# Mutating a minibinder against an archaeal Holliday junction resolvase

An exposed β-strand lined with lysine and arginine poses an awkward chemical problem: a binder must satisfy its backbone and cover its nonpolar patches while paying to strip water from nearby charges. Such a site was the target here, on a Holliday junction resolvase from the TACK group of archaea. All structures and outcomes below were computed, and none was measured.

Target sequence: MGASSYYKGRNREYYAMRLLKKKGWVCVRSAASHSPADILAAKNGVVRLIQVKSGKINLKERKDLKRWAKAFKAKAEVWHFKNGRIIKETLKIVKERRG

Starting binder, 79 residues: DEEDYEYKKEIIFVDMKGKKEGTLTLDFKNKIITFRDADGKLKKKAKLDGNKFIFELMGEKFEFTFDPKTNELDIKPIQ

Modelled complex:
Amino acid sequence: MGASSYYKGRNREYYAMRLLKKKGWVCVRSAASHSPADILAAKNGVVRLIQVKSGKINLKERKDLKRWAKAFKAKAEVWHFKNGRIIKETLKIVKERRG
Amino acid sequence: DEEDYEYKKEIIFVDMKGKKEGTLTLDFKNKIITFRDADGKLKKKAKLDGNKFIFELMGEKFEFTFDPKTNELDIKPIQ
């Protein structure tokens, strides 16, 4: 974590990864500027793609995260940092199925 | 089975130590808001009227605005 970004987005990402690792998830922070997920986490065959936000997440970002989660067969999550809380929103990934 | 439509949304509140405080469920199909504590026990149940509501947790109020067509969720702390 860089000194100038200590209390900014990268700090939130590293903190989120610490929480995930405490619960047994292996994690990697995405460095790619084109990835819609800030964190990829996996445990026991389950994959989670997580975007960490303190502000709003727009429609394009939501669609991109859902598209990648569908491709990875992963859960898509947005973690909102608000008022000393993490508010976790799970995005629905609907698979086409015959019904 | 619709890819872009969410009729039910789960929102998990976690403190900065990583402890789960509870789960808020918004059911737009049945128009119900429920809150369950960290142990899964139902603590609140209310009518979901539209896509905007105020939720209070431990004396702090939050205004939620959700658009199921765009999947945008806006969370504003309020006093």

In the starting model, the binder's first strand paired with the target through backbone hydrogen bonds, Ile12 to target Lys88 and Val14 to target Ile86. Each variant carried a pair of binder mutations and was compared with the incumbent, the best design up to that point.

## 1. T70W and N71W

Binder loop residue Thr70 rested against target Leu59, and the backbone of Asn71 hydrogen-bonded to target Arg62. The pair was predicted to be neutral and was not kept. The tryptophans reproduced these contacts, so their bulk apparently bought nothing.

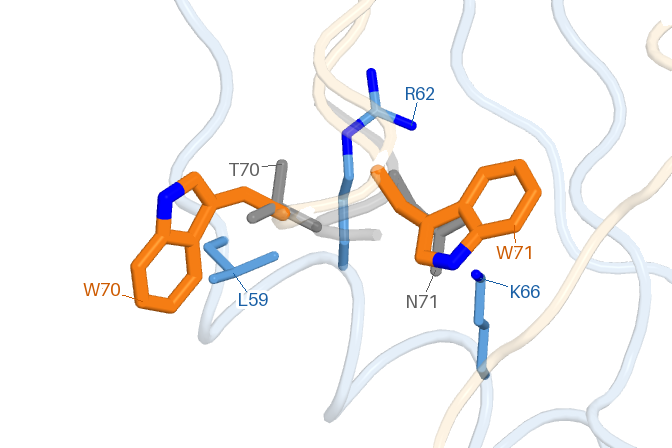
T70W and N71W near target Leu59, Arg62 and Lys66, with old side chains gray, new ones orange and target residues blue. The close-ups each come from a single predicted structure, whose polar contacts are dashed; some don't hold up in repeat predictions, and the text doesn't count them.

## 2. L57Y and F62W

On adjacent binder strands, Leu57 lay against target Arg85 and Phe62 against target Ile87. The modelled interface deteriorated. Both contacts survived, and Trp62 also reached target Lys82. The larger rings may have fitted less well despite touching more.

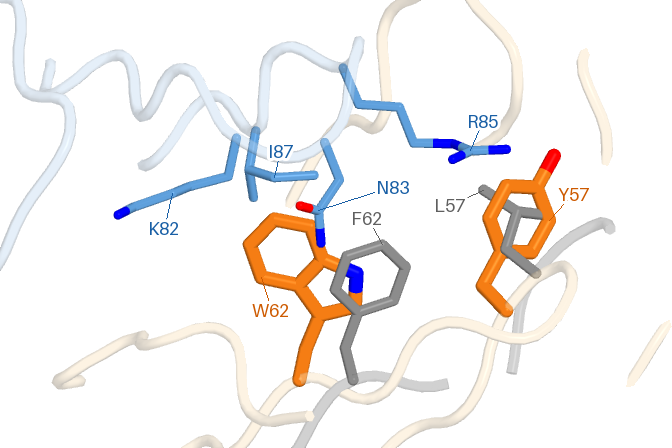
F62W and L57Y near target Lys82, Arg85 and Ile87.

## 3. D1N and M58K

The binder's terminal Asp1 had no lasting contact, and its loop residue Met58 grazed target Arg85. The variant came out ahead in the prediction and became the incumbent. Asn1 only brushed target Arg97, and Lys58 still grazed Arg85, leaving the gain unexplained.

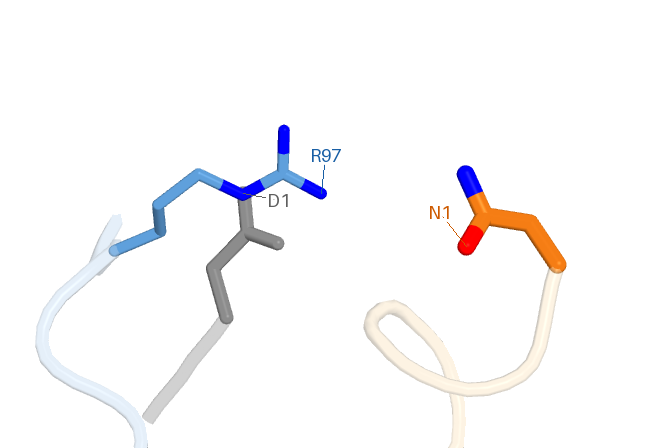
D1N near target Arg97, with the old binder laid onto the new pose.

## 4. E6K and K9N

Binder Glu6, in the first helix, had no persistent partner, while Lys9, on the first strand, formed a salt bridge with target Glu89 close to target Arg62. The mutations were predicted to destabilize the complex severely. Lys6 found no partner, and Asn9 merely skimmed Glu89. Losing the salt bridge was a plausible cause.

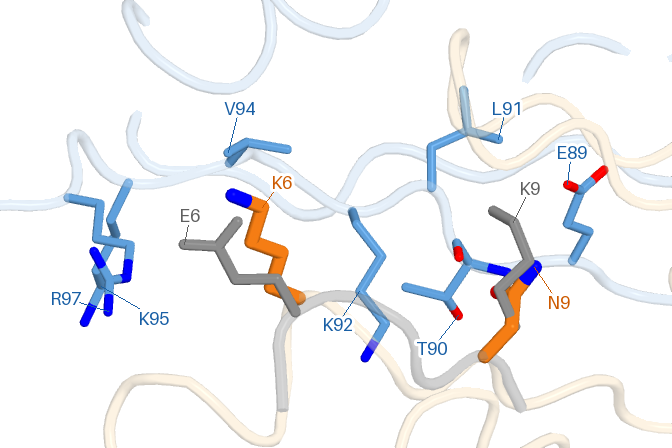
K9N and E6K near target Glu89, Thr90, Lys92 and Lys95.

## 5. E10M and E72T

Binder Glu10 lightly touched target Lys88, Glu89 and Thr90, and Glu72, on the last strand, leaned on target Arg62. The variant fell far behind in the prediction and could not be placed reliably on the target. Removing two carboxylates facing a basic surface may have weakened the attraction.

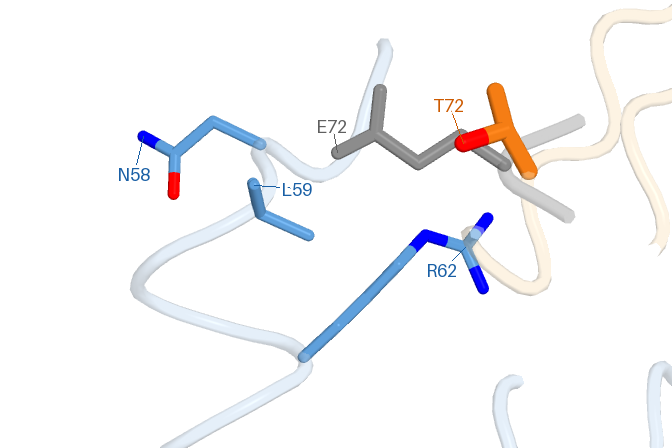
E72T near target Asn58, Leu59 and Arg62.

## 6. F13M and E21R

Binder Phe13 covered target Ile87, and Glu21, on the second strand, was salt-bridged to target Arg85. This was a much poorer predicted binder, with no dependable docking geometry. Arg21 would set like charges together and Met13 would give up a rigid ring; either could have been responsible.

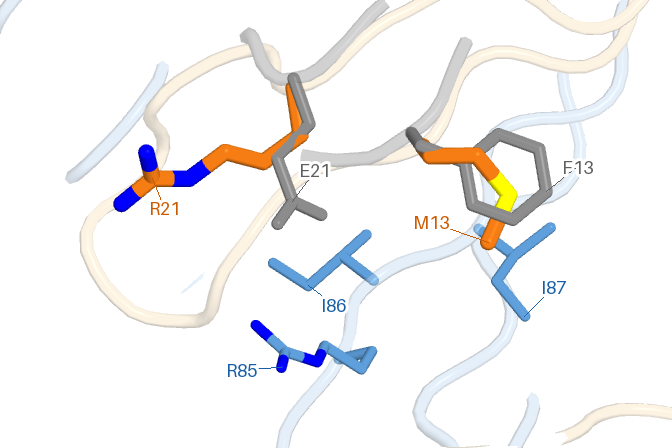
F13M and E21R near target Arg85, Ile86 and Ile87.

## 7. K9Q and F62Y

These mutations replaced the binder's salt-bridge partner for target Glu89 and one of its rings against target Ile87. The modelled interface deteriorated sharply. Gln9 hydrogen-bonded to Glu89, and Tyr62 stayed on Ile87 while hydrogen-bonding to target Arg85. As with Asn9, a neutral amide seemed a poor substitute for lysine, although the added hydroxyl might also have been costly.

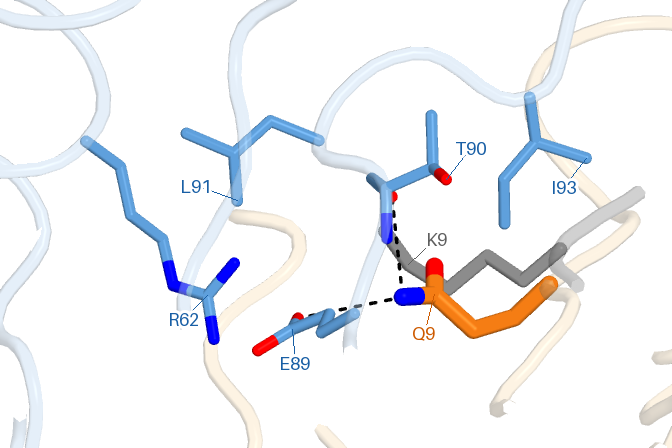
K9Q near target Arg62, Glu89 and Thr90.

## 8. E3K and E72W

Binder Glu3 made glancing contact with target Lys95 and Arg97, and Glu72 lay against target Arg62. The prediction was essentially unchanged, and the incumbent stayed. Lys3 brushed target Val94, and Trp72 settled on target Leu59. An acid at position 72 was thus dispensable here, perhaps because nonpolar contact compensated.

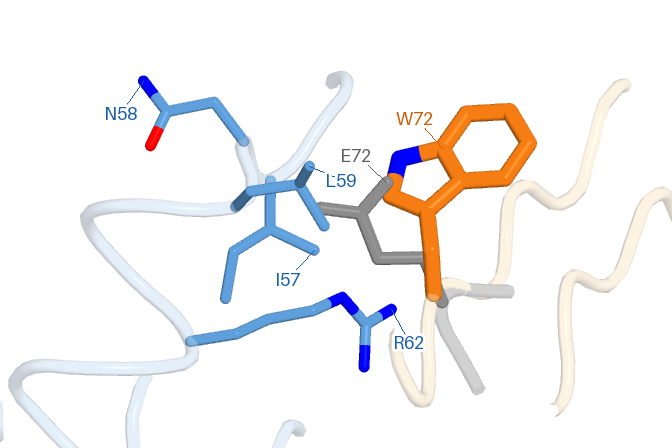
E72W near target Ile57, Leu59 and Arg62.

## 9. N1Y and D74T

Binder Asn1 brushed target Arg97, and Asp74, on the last strand, sat against target Lys56. The pair was predicted to be deleterious. Tyr1 had no stable contact, and Thr74 scarcely reached Lys56, suggesting that the acid had suited this lysine better.

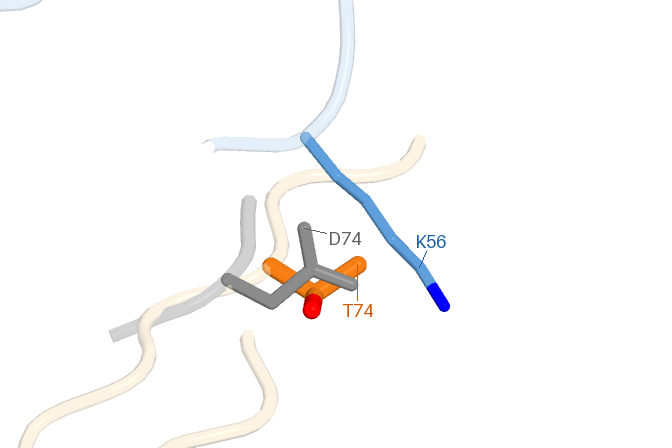
D74T near target Lys56.

## 10. E10D and K17I

Binder Glu10 skimmed the target strand around Lys88, and Lys17 grazed target Tyr15 and Leu19. The variant finished level in the prediction and was dropped. Asp10 remained in light contact, the Ile17 backbone hydrogen-bonded to Tyr15, and binder Lys9 gained a bond to the target Thr90 backbone. Retaining the charge may have made the shorter acid tolerable.

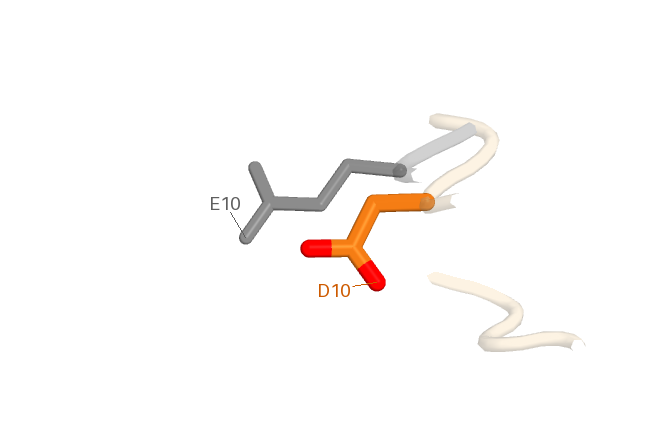
E10D, with no target residue close enough to be drawn.

## 11. E2N and L73D

Binder Glu2 had no regular partner, and Leu73 rested on target Glu89. The pair was predicted to be neutral and was not adopted. Asn2 stayed unengaged, Asp73 sat near the like-charged Glu89, and the binder shifted. New links, including a salt bridge from binder Asp74 to target Lys82, may have offset the repulsion and lost contacts with target His80 and Ile87.

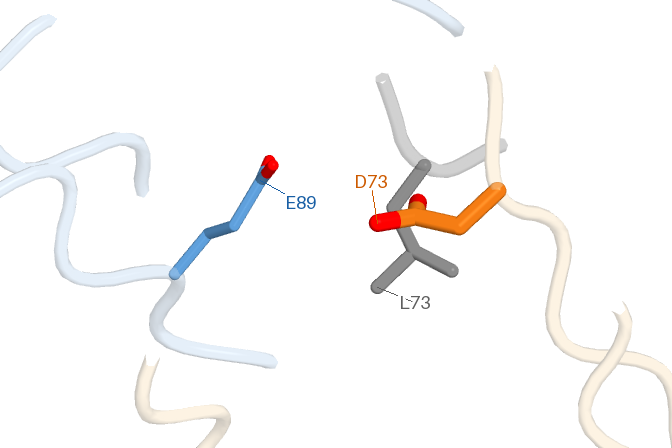
L73D near target Glu89.

## 12. E10W and E21Q

Binder Glu10 lay loosely by target Lys88, while Glu21 paired with target Arg85. The variant was a far poorer predicted binder. Trp10 made a backbone hydrogen bond with target Thr90, and Gln21 hydrogen-bonded to Arg85. Neutral bonds apparently could not replace the charges, though the two losses could not be separated.

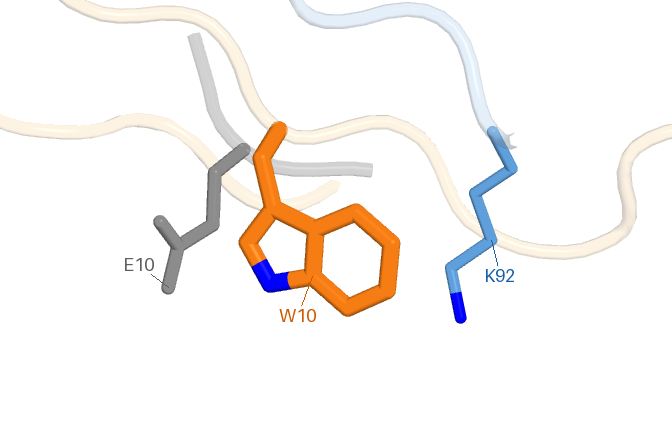
E10W near target Lys92.

## 13. E10K and F62I

The binder's acid near target Lys88 was reversed in charge, and its Phe62 ring on target Ile87 was removed. The changes were predicted to destabilize the complex greatly. Lys10 kept only faint contacts, Ile62 hardly reached Ile87, and binder Glu21 no longer lay against target Arg85. Repulsion and looser packing could both have contributed.

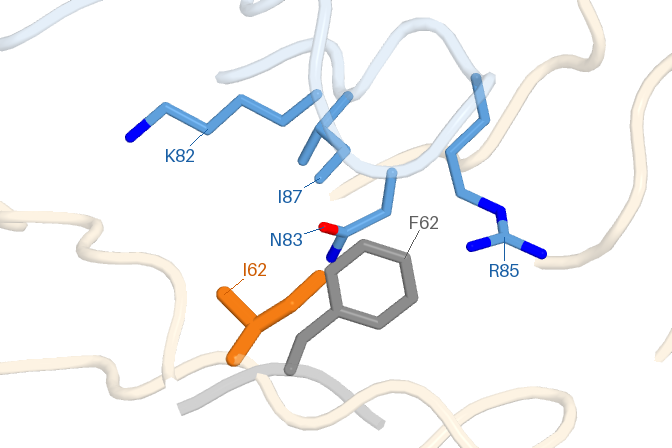
F62I near target Lys82, Asn83, Arg85 and Ile87.

## 14. E10G and I75M

Besides Glu10 near target Lys88, this variant altered binder Ile75, which nestled against target His80 and Ile87 and hydrogen-bonded through its backbone to Lys82. It came out far behind in the prediction, without a trustworthy pose. Glycine removed a charge and favors strands poorly, while flexible methionine may have fitted less snugly than branched isoleucine.

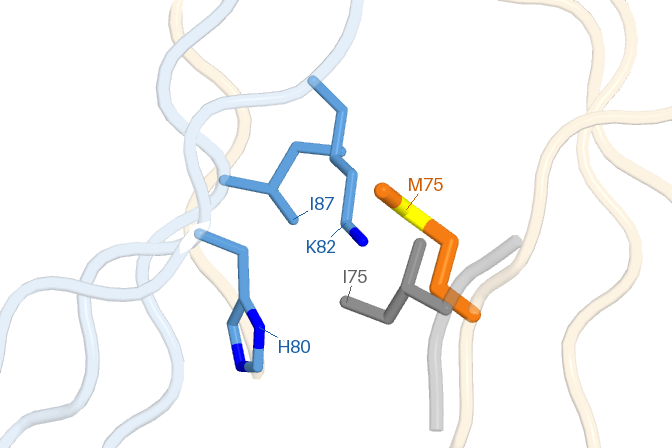
I75M near target His80, Lys82 and Ile87, with the variant laid onto the earlier design's pose.

## 15. E3S and I11P

Binder Glu3 and Ile11 touched the target only lightly, near Lys95 and Ile87 respectively. The pair was predicted to be strongly deleterious, and the binder's placement became uncertain. Position 3 had accepted lysine, so proline was the likelier cause: lacking an amide hydrogen, it could disrupt the strand that paired with the target.

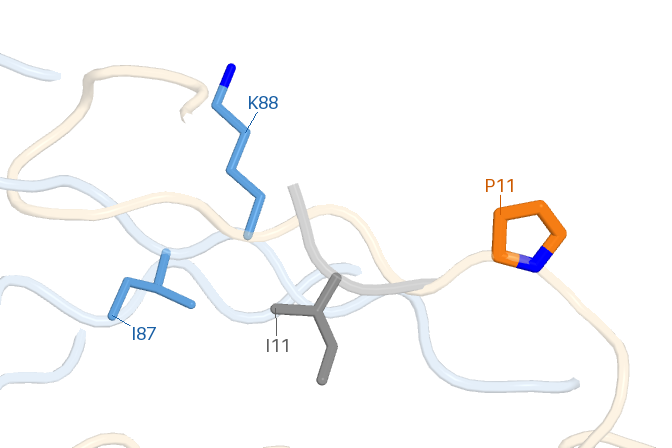
I11P near target Ile87 and Lys88, with the variant laid onto the earlier design's pose.

## 16. E2Y and F62L

Binder Glu2 was unengaged, and Phe62 lay on target Ile87. The modelled interface deteriorated. Tyr2 grazed target Glu96, while Leu62 only skimmed Lys82, Asn83 and Ile87. Together with the tryptophan, tyrosine and isoleucine variants, this suggested that phenylalanine's size and flat, nonpolar shape fitted best.

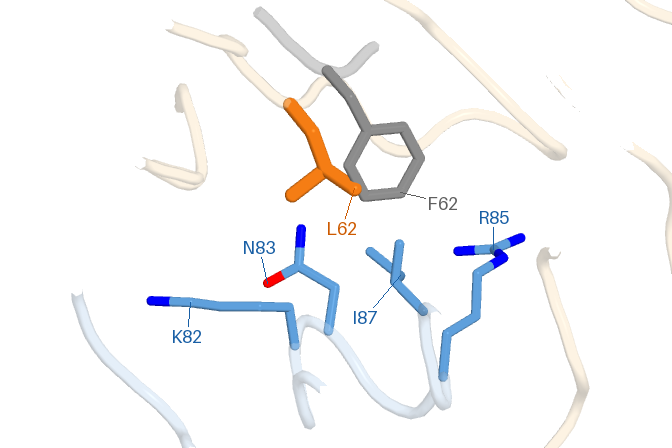
F62L near target Lys82, Asn83 and Ile87.

## 17. E60Q and E72D

Binder Glu60 formed a salt bridge with target Arg85, and Glu72 leaned on target Arg62. The mutations were predicted to stabilize the complex and were carried forward. Gln60 hydrogen-bonded to Arg85 and the target Asn83 backbone. Asp72 stayed on Arg62 and gained a salt bridge with target Lys66, despite approaching Glu89. The shorter acid may have been better positioned, but neither mutation was tested alone.

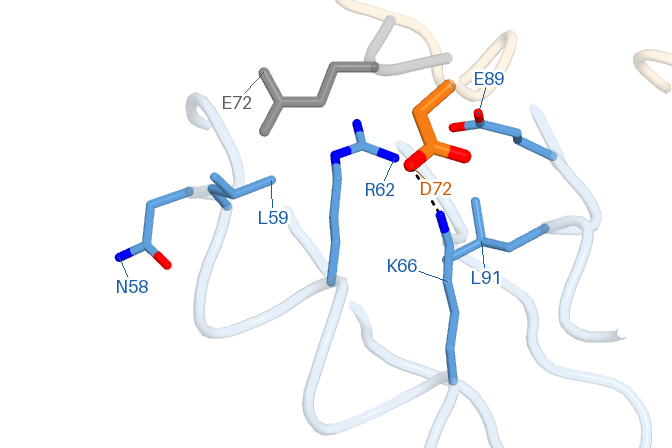
E72D near target Arg62, Lys66 and Glu89.

## 18. E2R and K58D

Binder Glu2 still lacked a steady partner, and Lys58 grazed target Arg85. The variant tied in the prediction, leaving the incumbent in place. Asp58 formed a salt bridge with Arg85, while Arg2 lay against the like-charged target Lys95. These effects may have cancelled, or both may have been small.

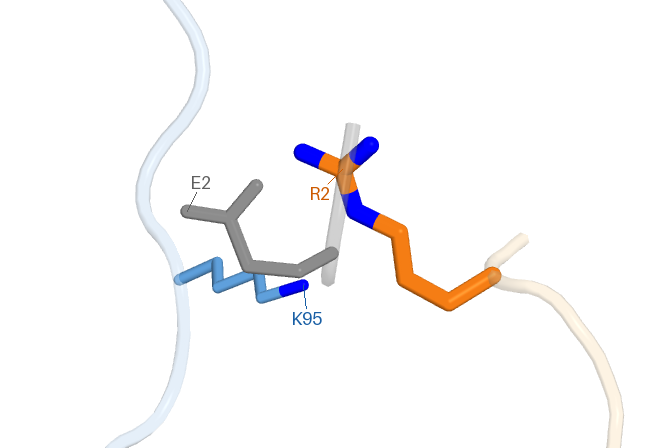
E2R near target Lys95, with the old binder laid onto the new pose.

## 19. M16D and N71Q

Binder Met16 rested on target Gly84 and hydrogen-bonded through its backbone to target Tyr15, while Asn71 just reached target Glu89. The modelled interface improved, and both mutations were kept. Asp16 lightly touched target Ala3, Tyr7, Tyr15 and Gly84. The longer Gln71 lay along target Lys92 and hydrogen-bonded to it, and binder Asp72 gained a salt bridge with target Arg62. These polar links offered a likely explanation, though Asp16 may have contributed.

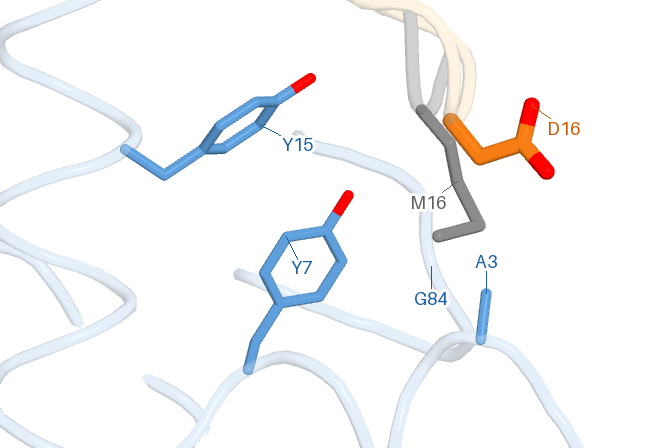
M16D near target Ala3, Tyr7, Tyr15 and Gly84.

## The resulting design

Variant 19 was the best design, combining D1N, M58K, E60Q, E72D, M16D and N71Q. It was a far better predicted binder than the starting design, with a confidently modelled interface.

Final sequence: NEEDYEYKKEIIFVDDKGKKEGTLTLDFKNKIITFRDADGKLKKKAKLDGNKFIFELKGQKFEFTFDPKTQDLDIKPIQ

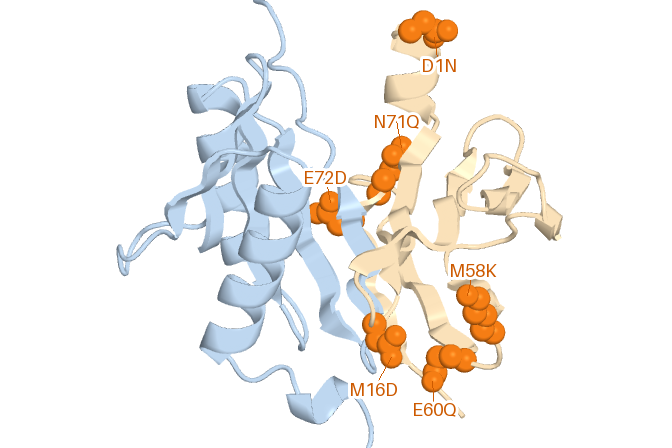
The whole final complex, with the target pale blue, the binder pale orange and side chains that differ from the start as orange spheres.

## What the predictions favored

The predictions favored an intact binder strand pairing through Ile12 and Val14 with target Lys88 and Ile86, and nonpolar cover for target Ile87 from binder Phe13, Phe62 and Ile75. Around this core they favored matched charges: binder Lys9 for target Glu89, Glu21 for Arg85, Asp74 by Lys56, and Asp72 for Arg62 and Lys66. They also favored an acid at binder position 10 despite its faint contacts, and glutamine at 71 to reach target Lys92.

Changes to avoid were proline in the pairing strand, loss of charge at binder positions 9, 10 or 21, and larger, more polar or aliphatic replacements for Phe62. Extra contacts alone did not ensure a better prediction. Because mutations always came in pairs, each single-position preference remained an inference.